A methionine sits at the very tip of the target's chain, just ahead of a helix that begins with valine and phenylalanine. It marks one edge of a largely greasy binding site on the transcriptional regulator HTH-type FeoC domain-containing protein from a Thermoprotei archaeon. The binder is a 117-residue nanobody, and each trial alters the best design so far, called the reference. The structures and all effects on binding described here come from computer prediction, with no laboratory measurement behind them.

The target: MVFNKILAILRMLNEEKTVDTYVISRKLRIPIEEVESLLGLLLSHGYIEQKEVAVSCHECPLRHSCPVAGRDTMRVYTITSKGKNLLEKRLRS

The starting nanobody: QVQLVESGGGLVQPGGSLRLSCAASRSITNMNIVGWYRQAPGKERESVASHVTGFPTEYADSVKGRFTISRDNAKNTVYLQMNSLKPEDTAVYYCTTFNLPLGEGSWGQGTQVTVSS

The predicted pose of the binder on its target:
Amino acid sequence: MVFNKILAILRMLNEEKTVDTYVISRKLRIPIEEVESLLGLLLSHGYIEQKEVAVSCHECPLRHSCPVAGRDTMRVYTITSKGKNLLEKRLRS
Amino acid sequence: QVQLVESGGGLVQPGGSLRLSCAASRSITNMNIVGWYRQAPGKERESVASHVTGFPTEYADSVKGRFTISRDNAKNTVYLQMNSLKPEDTAVYYCTTFNLPLGEGSWGQGTQVTVSS
Repeated sequence: MVFNKILAILRMLNEEKTVDTYVISRKLRIPIEEVESLLGLLLSHGYIEQKEVAVSCHECPLRHSCPVAGRDTMRVYTITSKGKNLLEKRLRS
Repeated sequence: QVQLVESGGGLVQPGGSLRLSCAASRSITNMNIVGWYRQAPGKERESVASHVTGFPTEYADSVKGRFTISRDNAKNTVYLQMNSLKPEDTAVYYCTTFNLPLGEGSWGQGTQVTVSS
């Protein structure tokens, strides 16, 4: 159920601090498009924050072989206090 | 906090129909999440139907094609239409709502549904 997916994403972010969409999709077995929609919902209501972080292979001369080639940063997400409060309410499904 | 009161449960024969209602004490227009859960004796609570605004409505596999969740914001009411009822559907049914902007949600007290000949 979608609400259970919301709680799973928030729990993952609470435990792992920062993750990208591909890590979330792989670990939770949720299609990447749905992960993006769920993250959009959580962002719009203030349950998570989006950050751009520097990519270590940014200065590599062969960065075209890097998974993030053509980017100076990658997008990661972190849980907010509002998101932590939702987890603490223990809404069991 | 919003108060939720379920009604419409009762005793019904297999193959029968019931419509559960969940009356809210405040407007549910901003309730982004509405759902129905059930708990049979000795079992864990399971999700039956849920709707999140902007996402497809989801049903448990055991009820797909037989149950339909709906809402009437003008009446502050969430419904569960239950058709082709089976003995396995016997449980206490709970409704839930959640307001994502405010981070607030509620559960009802439940209504008993018994499917027996």

Residues are numbered sequentially along each chain, without an antibody numbering scheme. At the start, the nanobody's CDR2 meets the target's Met1, Val2, Lys5, Ser37 and Leu38, while CDR3 lies against Leu41, His45, Tyr47, Lys82 and Leu86. Ile33 in CDR1 rests on the target's Phe3, and Ser47 in the framework on Met1.

The first trial is F55T, in CDR2, where Phe55 packs against the target's Val2, Ser37 and Leu38. The design ranks far worse, and no reliable bound pose emerges. Threonine is short and partly polar, so it probably cannot cover the surface that the ring did.

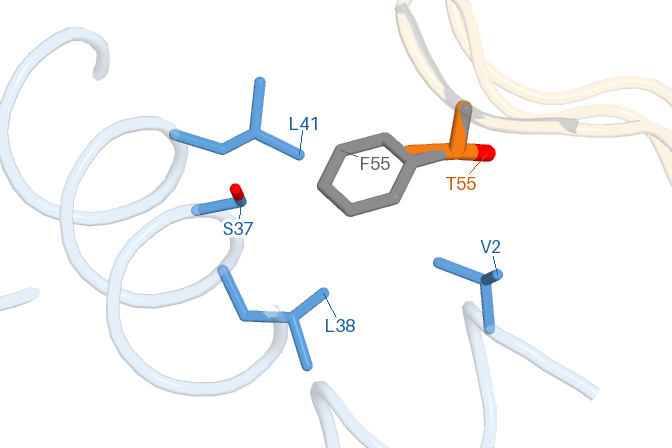
F55T laid onto the earlier design's pose near the target's Val2, Ser37, Leu38 and Leu41, with the old side chain gray, the new one orange and target residues blue. These views use one predicted model apiece and draw its polar contacts as dashes; some don't hold up in repeat predictions, and the text doesn't count them.

Next, F55L replaces the same ring, together with P101E in CDR3, where Pro101 rests on the target's His45 and makes a backbone hydrogen bond to Lys82. Computed binding stays about level, so neither change is kept. Leu55 only grazes the ring's former partners, while Glu101 hydrogen-bonds to His45 and retains the backbone bond. A loss and a gain may be cancelling.

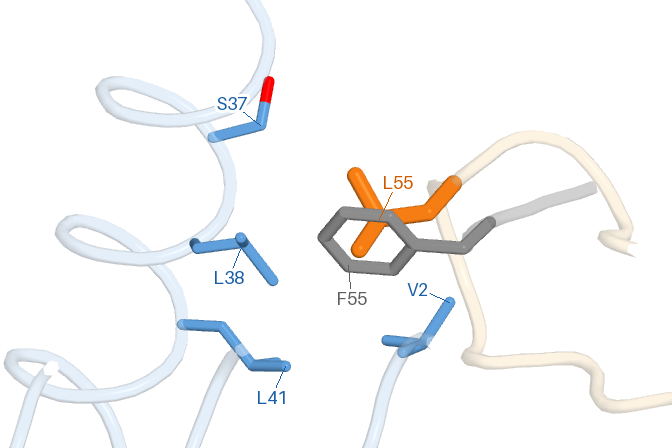
F55L beside the target's Val2, Ser37, Leu38 and Leu41.

L100K alters a CDR3 leucine that lies against the target's Leu41, His45 and Tyr47, with backbone hydrogen bonds to Tyr47 and Lys82. The change is predicted to diminish binding, and the complex has no dependable pose. A charged tip is likely unwelcome on this mostly nonpolar patch.

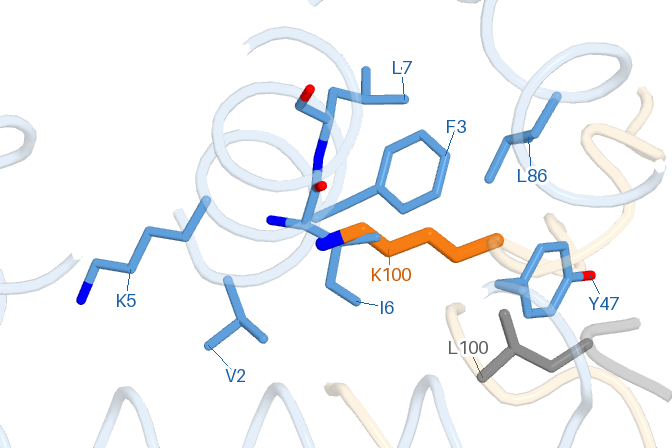
L100K superimposed on the earlier design's pose, with target residues including Phe3, Ile6, Tyr47 and Leu86.

S50D changes a CDR2 serine that only brushes the target's Met1 and Val2. It comes out ahead in the prediction and becomes the reference. Asp50 packs against both residues and hydrogen-bonds to the backbone of Val2 and Phe3, while the nanobody's Phe55 gains contact with the target's Leu41. The first turn of a helix has backbone NH groups without partners, and a short, negatively charged side chain is well suited to cap them. That probably explains the gain.

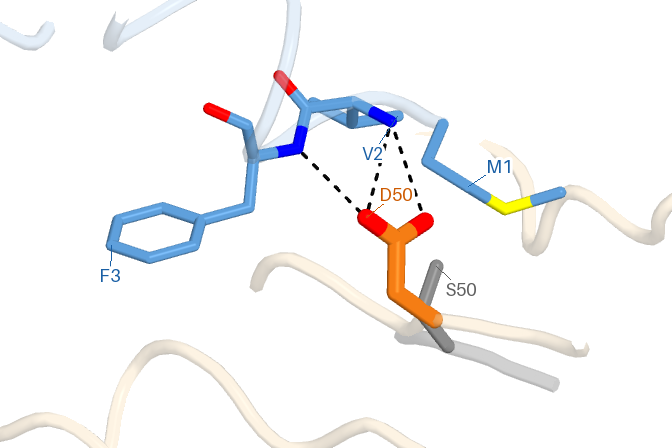
S50D at the target's Met1, Val2 and Phe3.

E58G and Y59L arrive together in CDR2. Glu58 packs on the target's Met1 and Val2, hydrogen-bonds to the Met1 backbone and forms a salt bridge with Lys5, though it also sits near the like-charged Glu34. Tyr59 just skims Met1. The pair ranks about the same as the reference and is dropped. Both new residues touch Met1 only lightly. Relief from Glu34's repulsion might offset the lost bonds, or Leu59 might compensate.

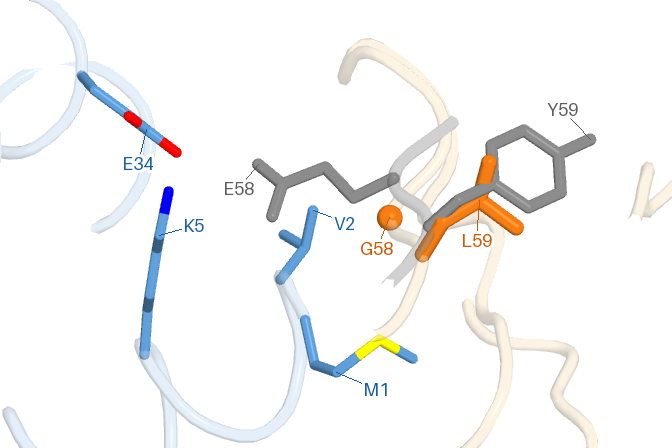
E58G and Y59L near the target's Met1, Val2, Lys5 and Glu34.

With L100Q, the leucine on the target's Leu41, His45 and Tyr47 becomes a glutamine. Computed binding goes down sharply, and the prediction cannot place the nanobody with confidence. Glutamine is neutral, which suggests that a polar group suits this patch poorly even without a charge.

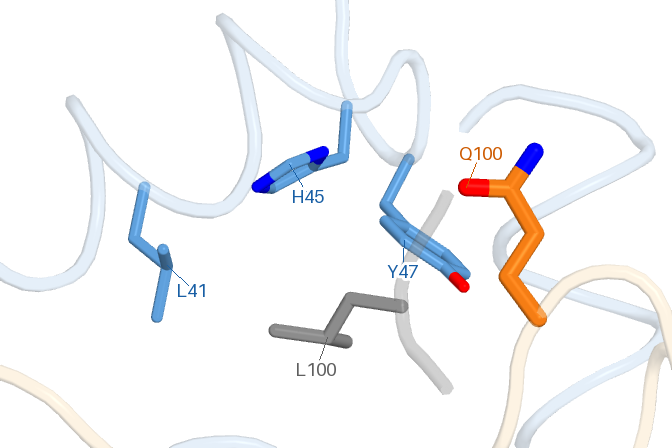
L100Q overlaid on the earlier design's pose, next to the target's Leu41, His45 and Tyr47.

E58I swaps out the glutamate that bonds to the target's Met1 backbone and Lys5. This design ranks far worse and has no trustworthy pose. Isoleucine can make neither bond, but nor could glycine, which was tolerated alongside Y59L. A bulky, branched side chain among charged neighbors may carry a cost of its own.

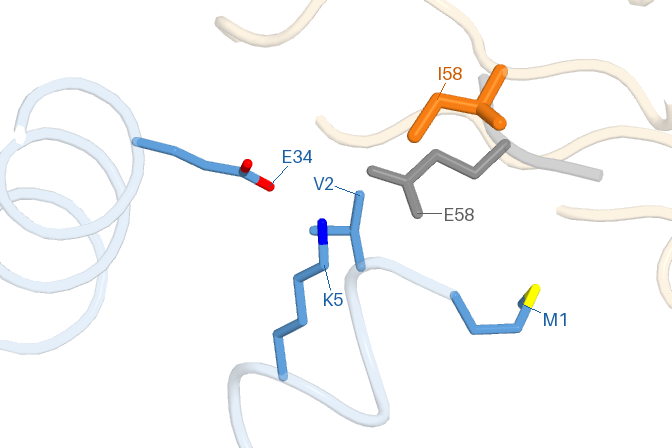
E58I with the target's Met1, Val2, Lys5 and Glu34.

F55L now appears alone, on a reference whose Phe55 reaches the target's Val2, Ser37, Leu38 and Leu41. It comes out behind in the prediction. Leu55 holds on to Leu38 only. Together with the threonine result, this suggests that the position needs the breadth of a ring as well as a nonpolar surface.

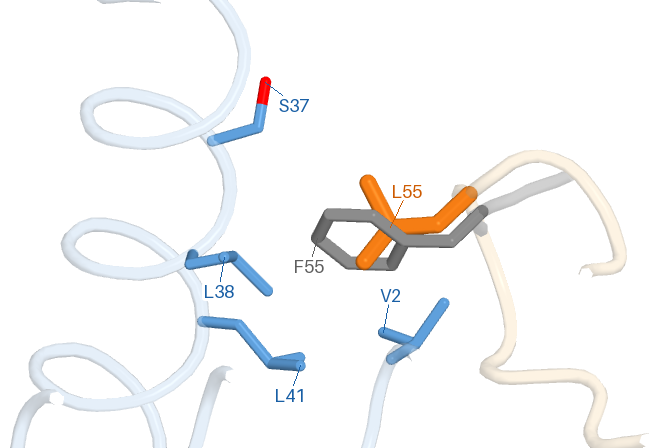
F55L among the target's Val2, Ser37, Leu38 and Leu41.

D50M replaces the aspartate that hydrogen-bonds to the backbone of the target's Val2 and Phe3. The change is predicted to diminish binding greatly, leaving the pose uncertain. Methionine cannot cap a helix as aspartate does, and it is probably too long for a spot that also accommodates serine.

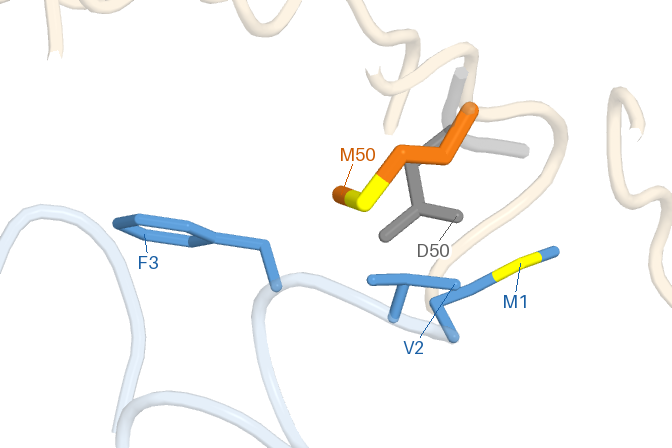
D50M by the target's Met1, Val2 and Phe3.

P101E is then tried by itself, removing the proline that leans on the target's His45. Computed binding goes up, and the reference now carries S50D and P101E. Glu101 hydrogen-bonds to His45 while keeping the backbone bond to Lys82, so the histidine seems to prefer a polar partner here. This also supports the idea that P101E and F55L offset each other earlier.

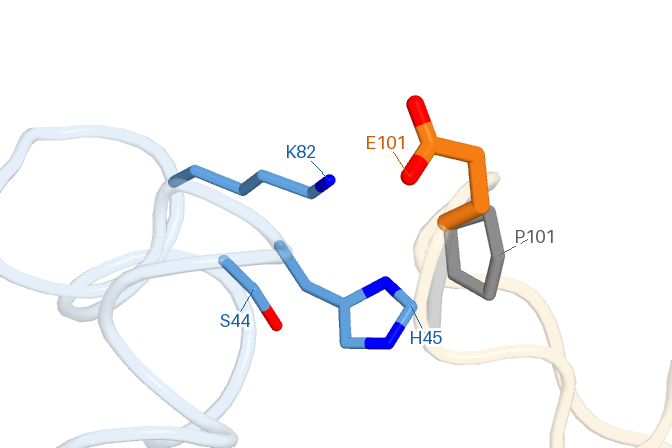
P101E alongside the target's Ser44, His45 and Lys82.

Another trial pairs L100N with G105R, both in CDR3. Leu100 covers the target's Leu41, His45 and Tyr47, whereas Gly105 has no lasting contact with the target. The pair ranks far worse, with no credible pose. Asparagine fits the pattern of polar residues faring poorly at position 100, though the arginine may share the blame.

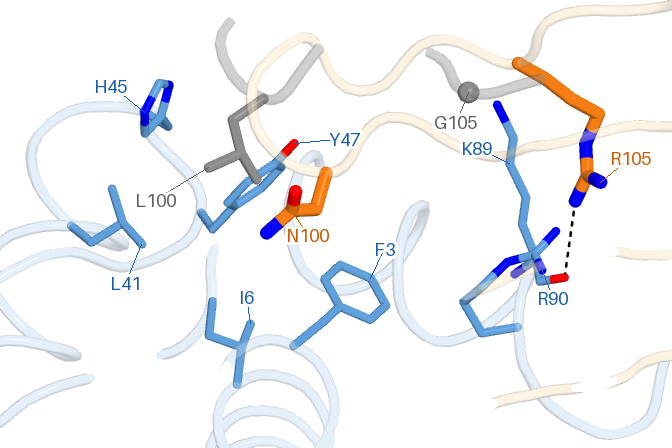
L100N and G105R, with target residues including Leu41, His45, Tyr47, Lys89 and Arg90.

F98V and G103D also both fall in CDR3. Phe98 packs on the target's Leu86, and Gly103 lightly touches Tyr47, Lys82 and Lys89. Together they come out behind in the prediction. Val98 loses Leu86 and merely grazes Phe3. Asp103 hydrogen-bonds to the target's Tyr47 and Asn85 and packs on Lys82, and the nanobody's Trp107 meets the target's Arg90. Losing the ring may outweigh these additions, but the effects cannot be separated.

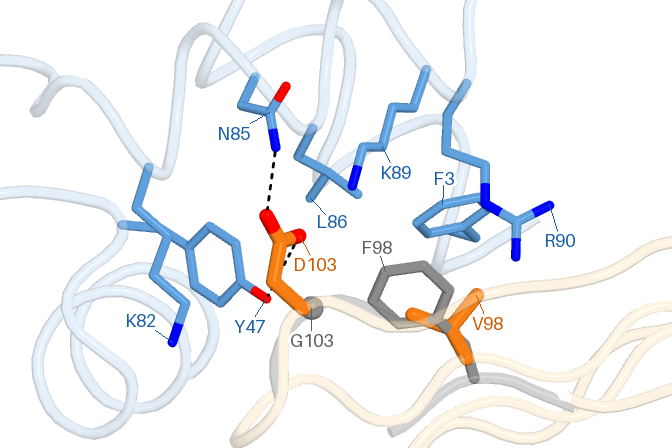
F98V and G103D, with target residues including Phe3, Tyr47, Lys82, Asn85 and Leu86.

G103A adds just a methyl group to the glycine hovering near the target's Tyr47, Lys82 and Lys89. Computed binding is essentially unchanged, and the reference stands. Ala103 packs on Tyr47 and makes a backbone hydrogen bond to Lys89. There appears to be room for a small side chain, although these contacts bring no clear benefit.

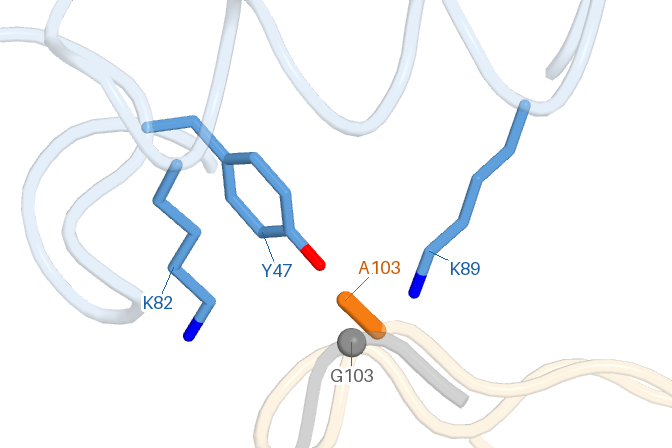
G103A facing the target's Tyr47, Lys82 and Lys89.

In D50P, proline takes over from the aspartate bonded to the backbone of the target's Val2 and Phe3. The design falls far behind in the prediction and lacks a convincing pose. Proline's side chain accepts no hydrogen bonds, and its ring could also distort the nanobody's own backbone.

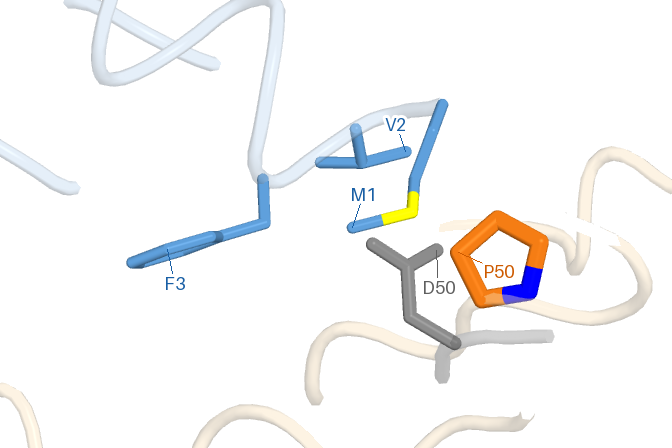
D50P opposite the target's Met1, Val2 and Phe3.

L100Y puts an aromatic ring where leucine meets the target's Leu41, His45 and Tyr47. A steep drop in computed binding follows, and the pose is again unresolved. Tyrosine offers plenty of nonpolar surface, but it is larger, flatter and tipped with a hydroxyl. The patch seems to select for leucine's shape as well as its greasiness.

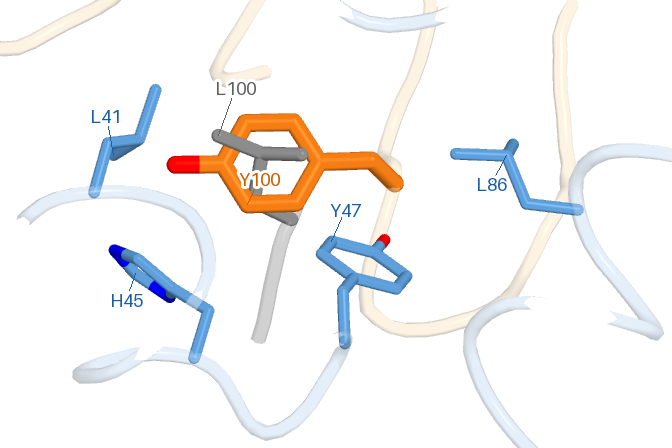
L100Y amid the target's Leu41, His45, Tyr47 and Leu86.

E58H returns to the glutamate, which in this reference hydrogen-bonds to the backbone of both Met1 and Val2 on the target and pairs with Lys5. It ranks far worse. His58 still packs on Met1 and Val2, but the hydrogen bonds and salt bridge are gone. As with isoleucine, bulk without those polar contacts appears to be costly.

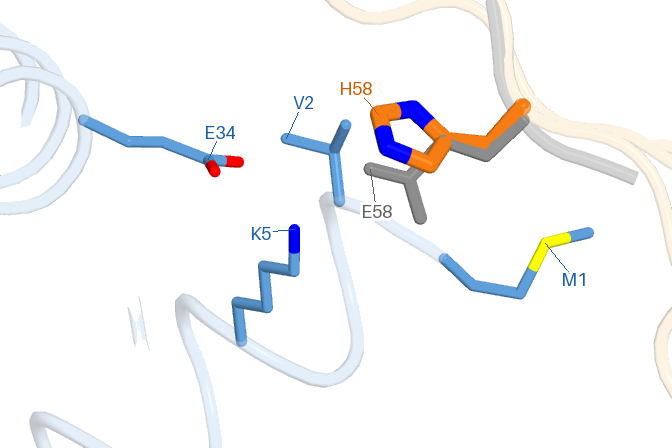
E58H close to the target's Met1, Val2, Lys5 and Glu34.

V52L in CDR2 is combined with G103S in CDR3. Val52 packs on the target's Val2, while Gly103 skims Tyr47, Lys82 and Lys89. The combination is predicted to boost binding, and both changes join the reference. Leu52 keeps Val2 and extends to Leu41, and Ser103 both packs on and hydrogen-bonds to Tyr47. The nanobody's Phe98 gains the target's Phe3, while Phe55 lets go of Val2. Fuller nonpolar packing and the new hydrogen bond are both plausible causes, and neither change is tested alone.

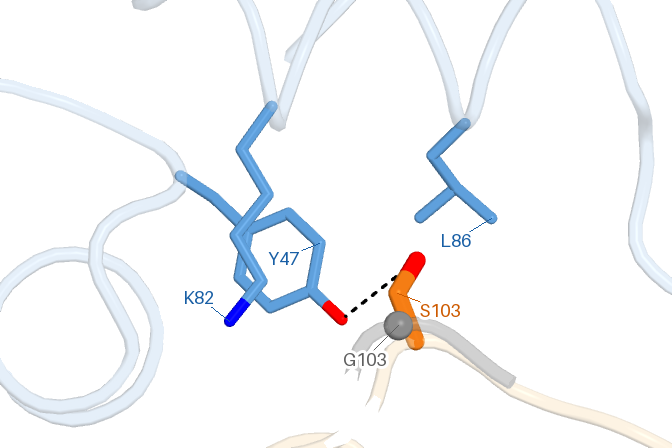
G103S next to the target's Tyr47, Lys82 and Leu86.

E58T comes with F98M, replacing the glutamate bonded to the target's Met1, Val2 and Lys5 and the ring lying on Phe3 and Leu86. Computed binding goes down a long way. Thr58 retains only packing on Met1, and Met98 faintly touches Tyr47 and Leu86. The nanobody's Asp50 also stops packing on Val2, and Ser103 on Tyr47. Both ends of the interface seem to loosen, and either change could be responsible.

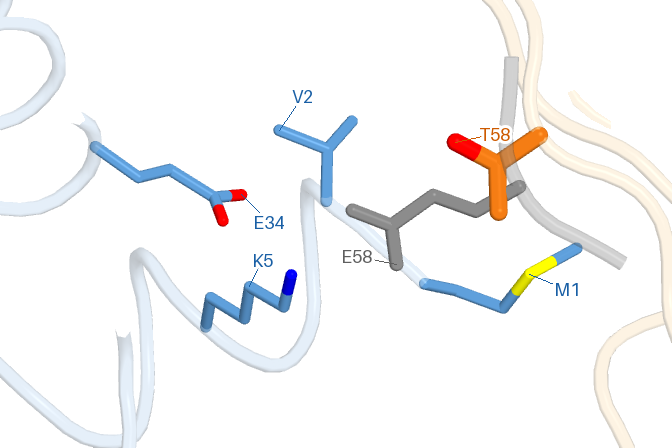
E58T beside the target's Met1, Val2, Lys5 and Glu34.

The best design overall carries S50D, V52L, P101E and G103S. It ranks far better than the starting nanobody, and its predicted interface is moderately confident.

The final nanobody: QVQLVESGGGLVQPGGSLRLSCAASRSITNMNIVGWYRQAPGKERESVADHLTGFPTEYADSVKGRFTISRDNAKNTVYLQMNSLKPEDTAVYYCTTFNLELSEGSWGQGTQVTVSS

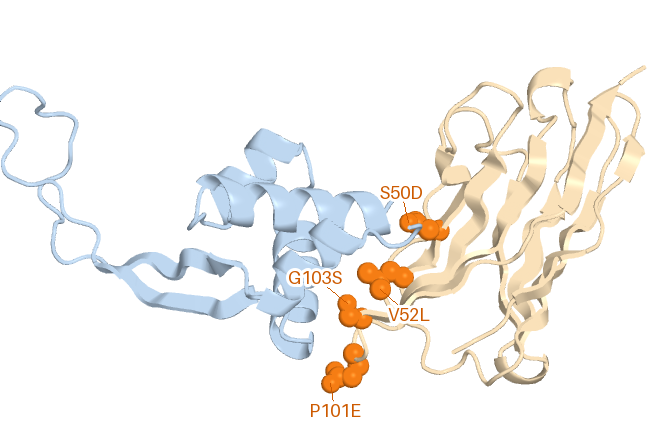
The whole final complex, with the target pale blue, the nanobody pale orange and the side chains that differ from the start as orange spheres.

The predictions favor a binder that caps the target's first helix and covers the greasy surface beside it. At nanobody position 50, that means an aspartate reaching the backbone of the target's Val2 and Phe3, and avoiding methionine or proline. Position 58 does well with glutamate, which engages the chain tip and Lys5. Isoleucine and histidine rank far worse there, as does threonine paired with F98M. Glycine holds level in the company of Y59L, so the salt bridge may not be indispensable.

For the nonpolar contacts, the predictions favor the broad ring of Phe55 on the target's Ser37 and Leu38, and Leu100 on Leu41, His45 and Tyr47. Smaller residues at 55, and polar, charged or aromatic ones at 100, are best avoided. Phe98 on the target's Phe3 and Leu86 also looks worth keeping, though it is only ever replaced alongside another change.

Around these anchors, computed binding benefits from a glutamate at 101 that hydrogen-bonds to the target's His45. It also benefits from the pairing of a leucine at 52, spanning the target's Val2 and Leu41, with a small serine at 103 that bonds to Tyr47.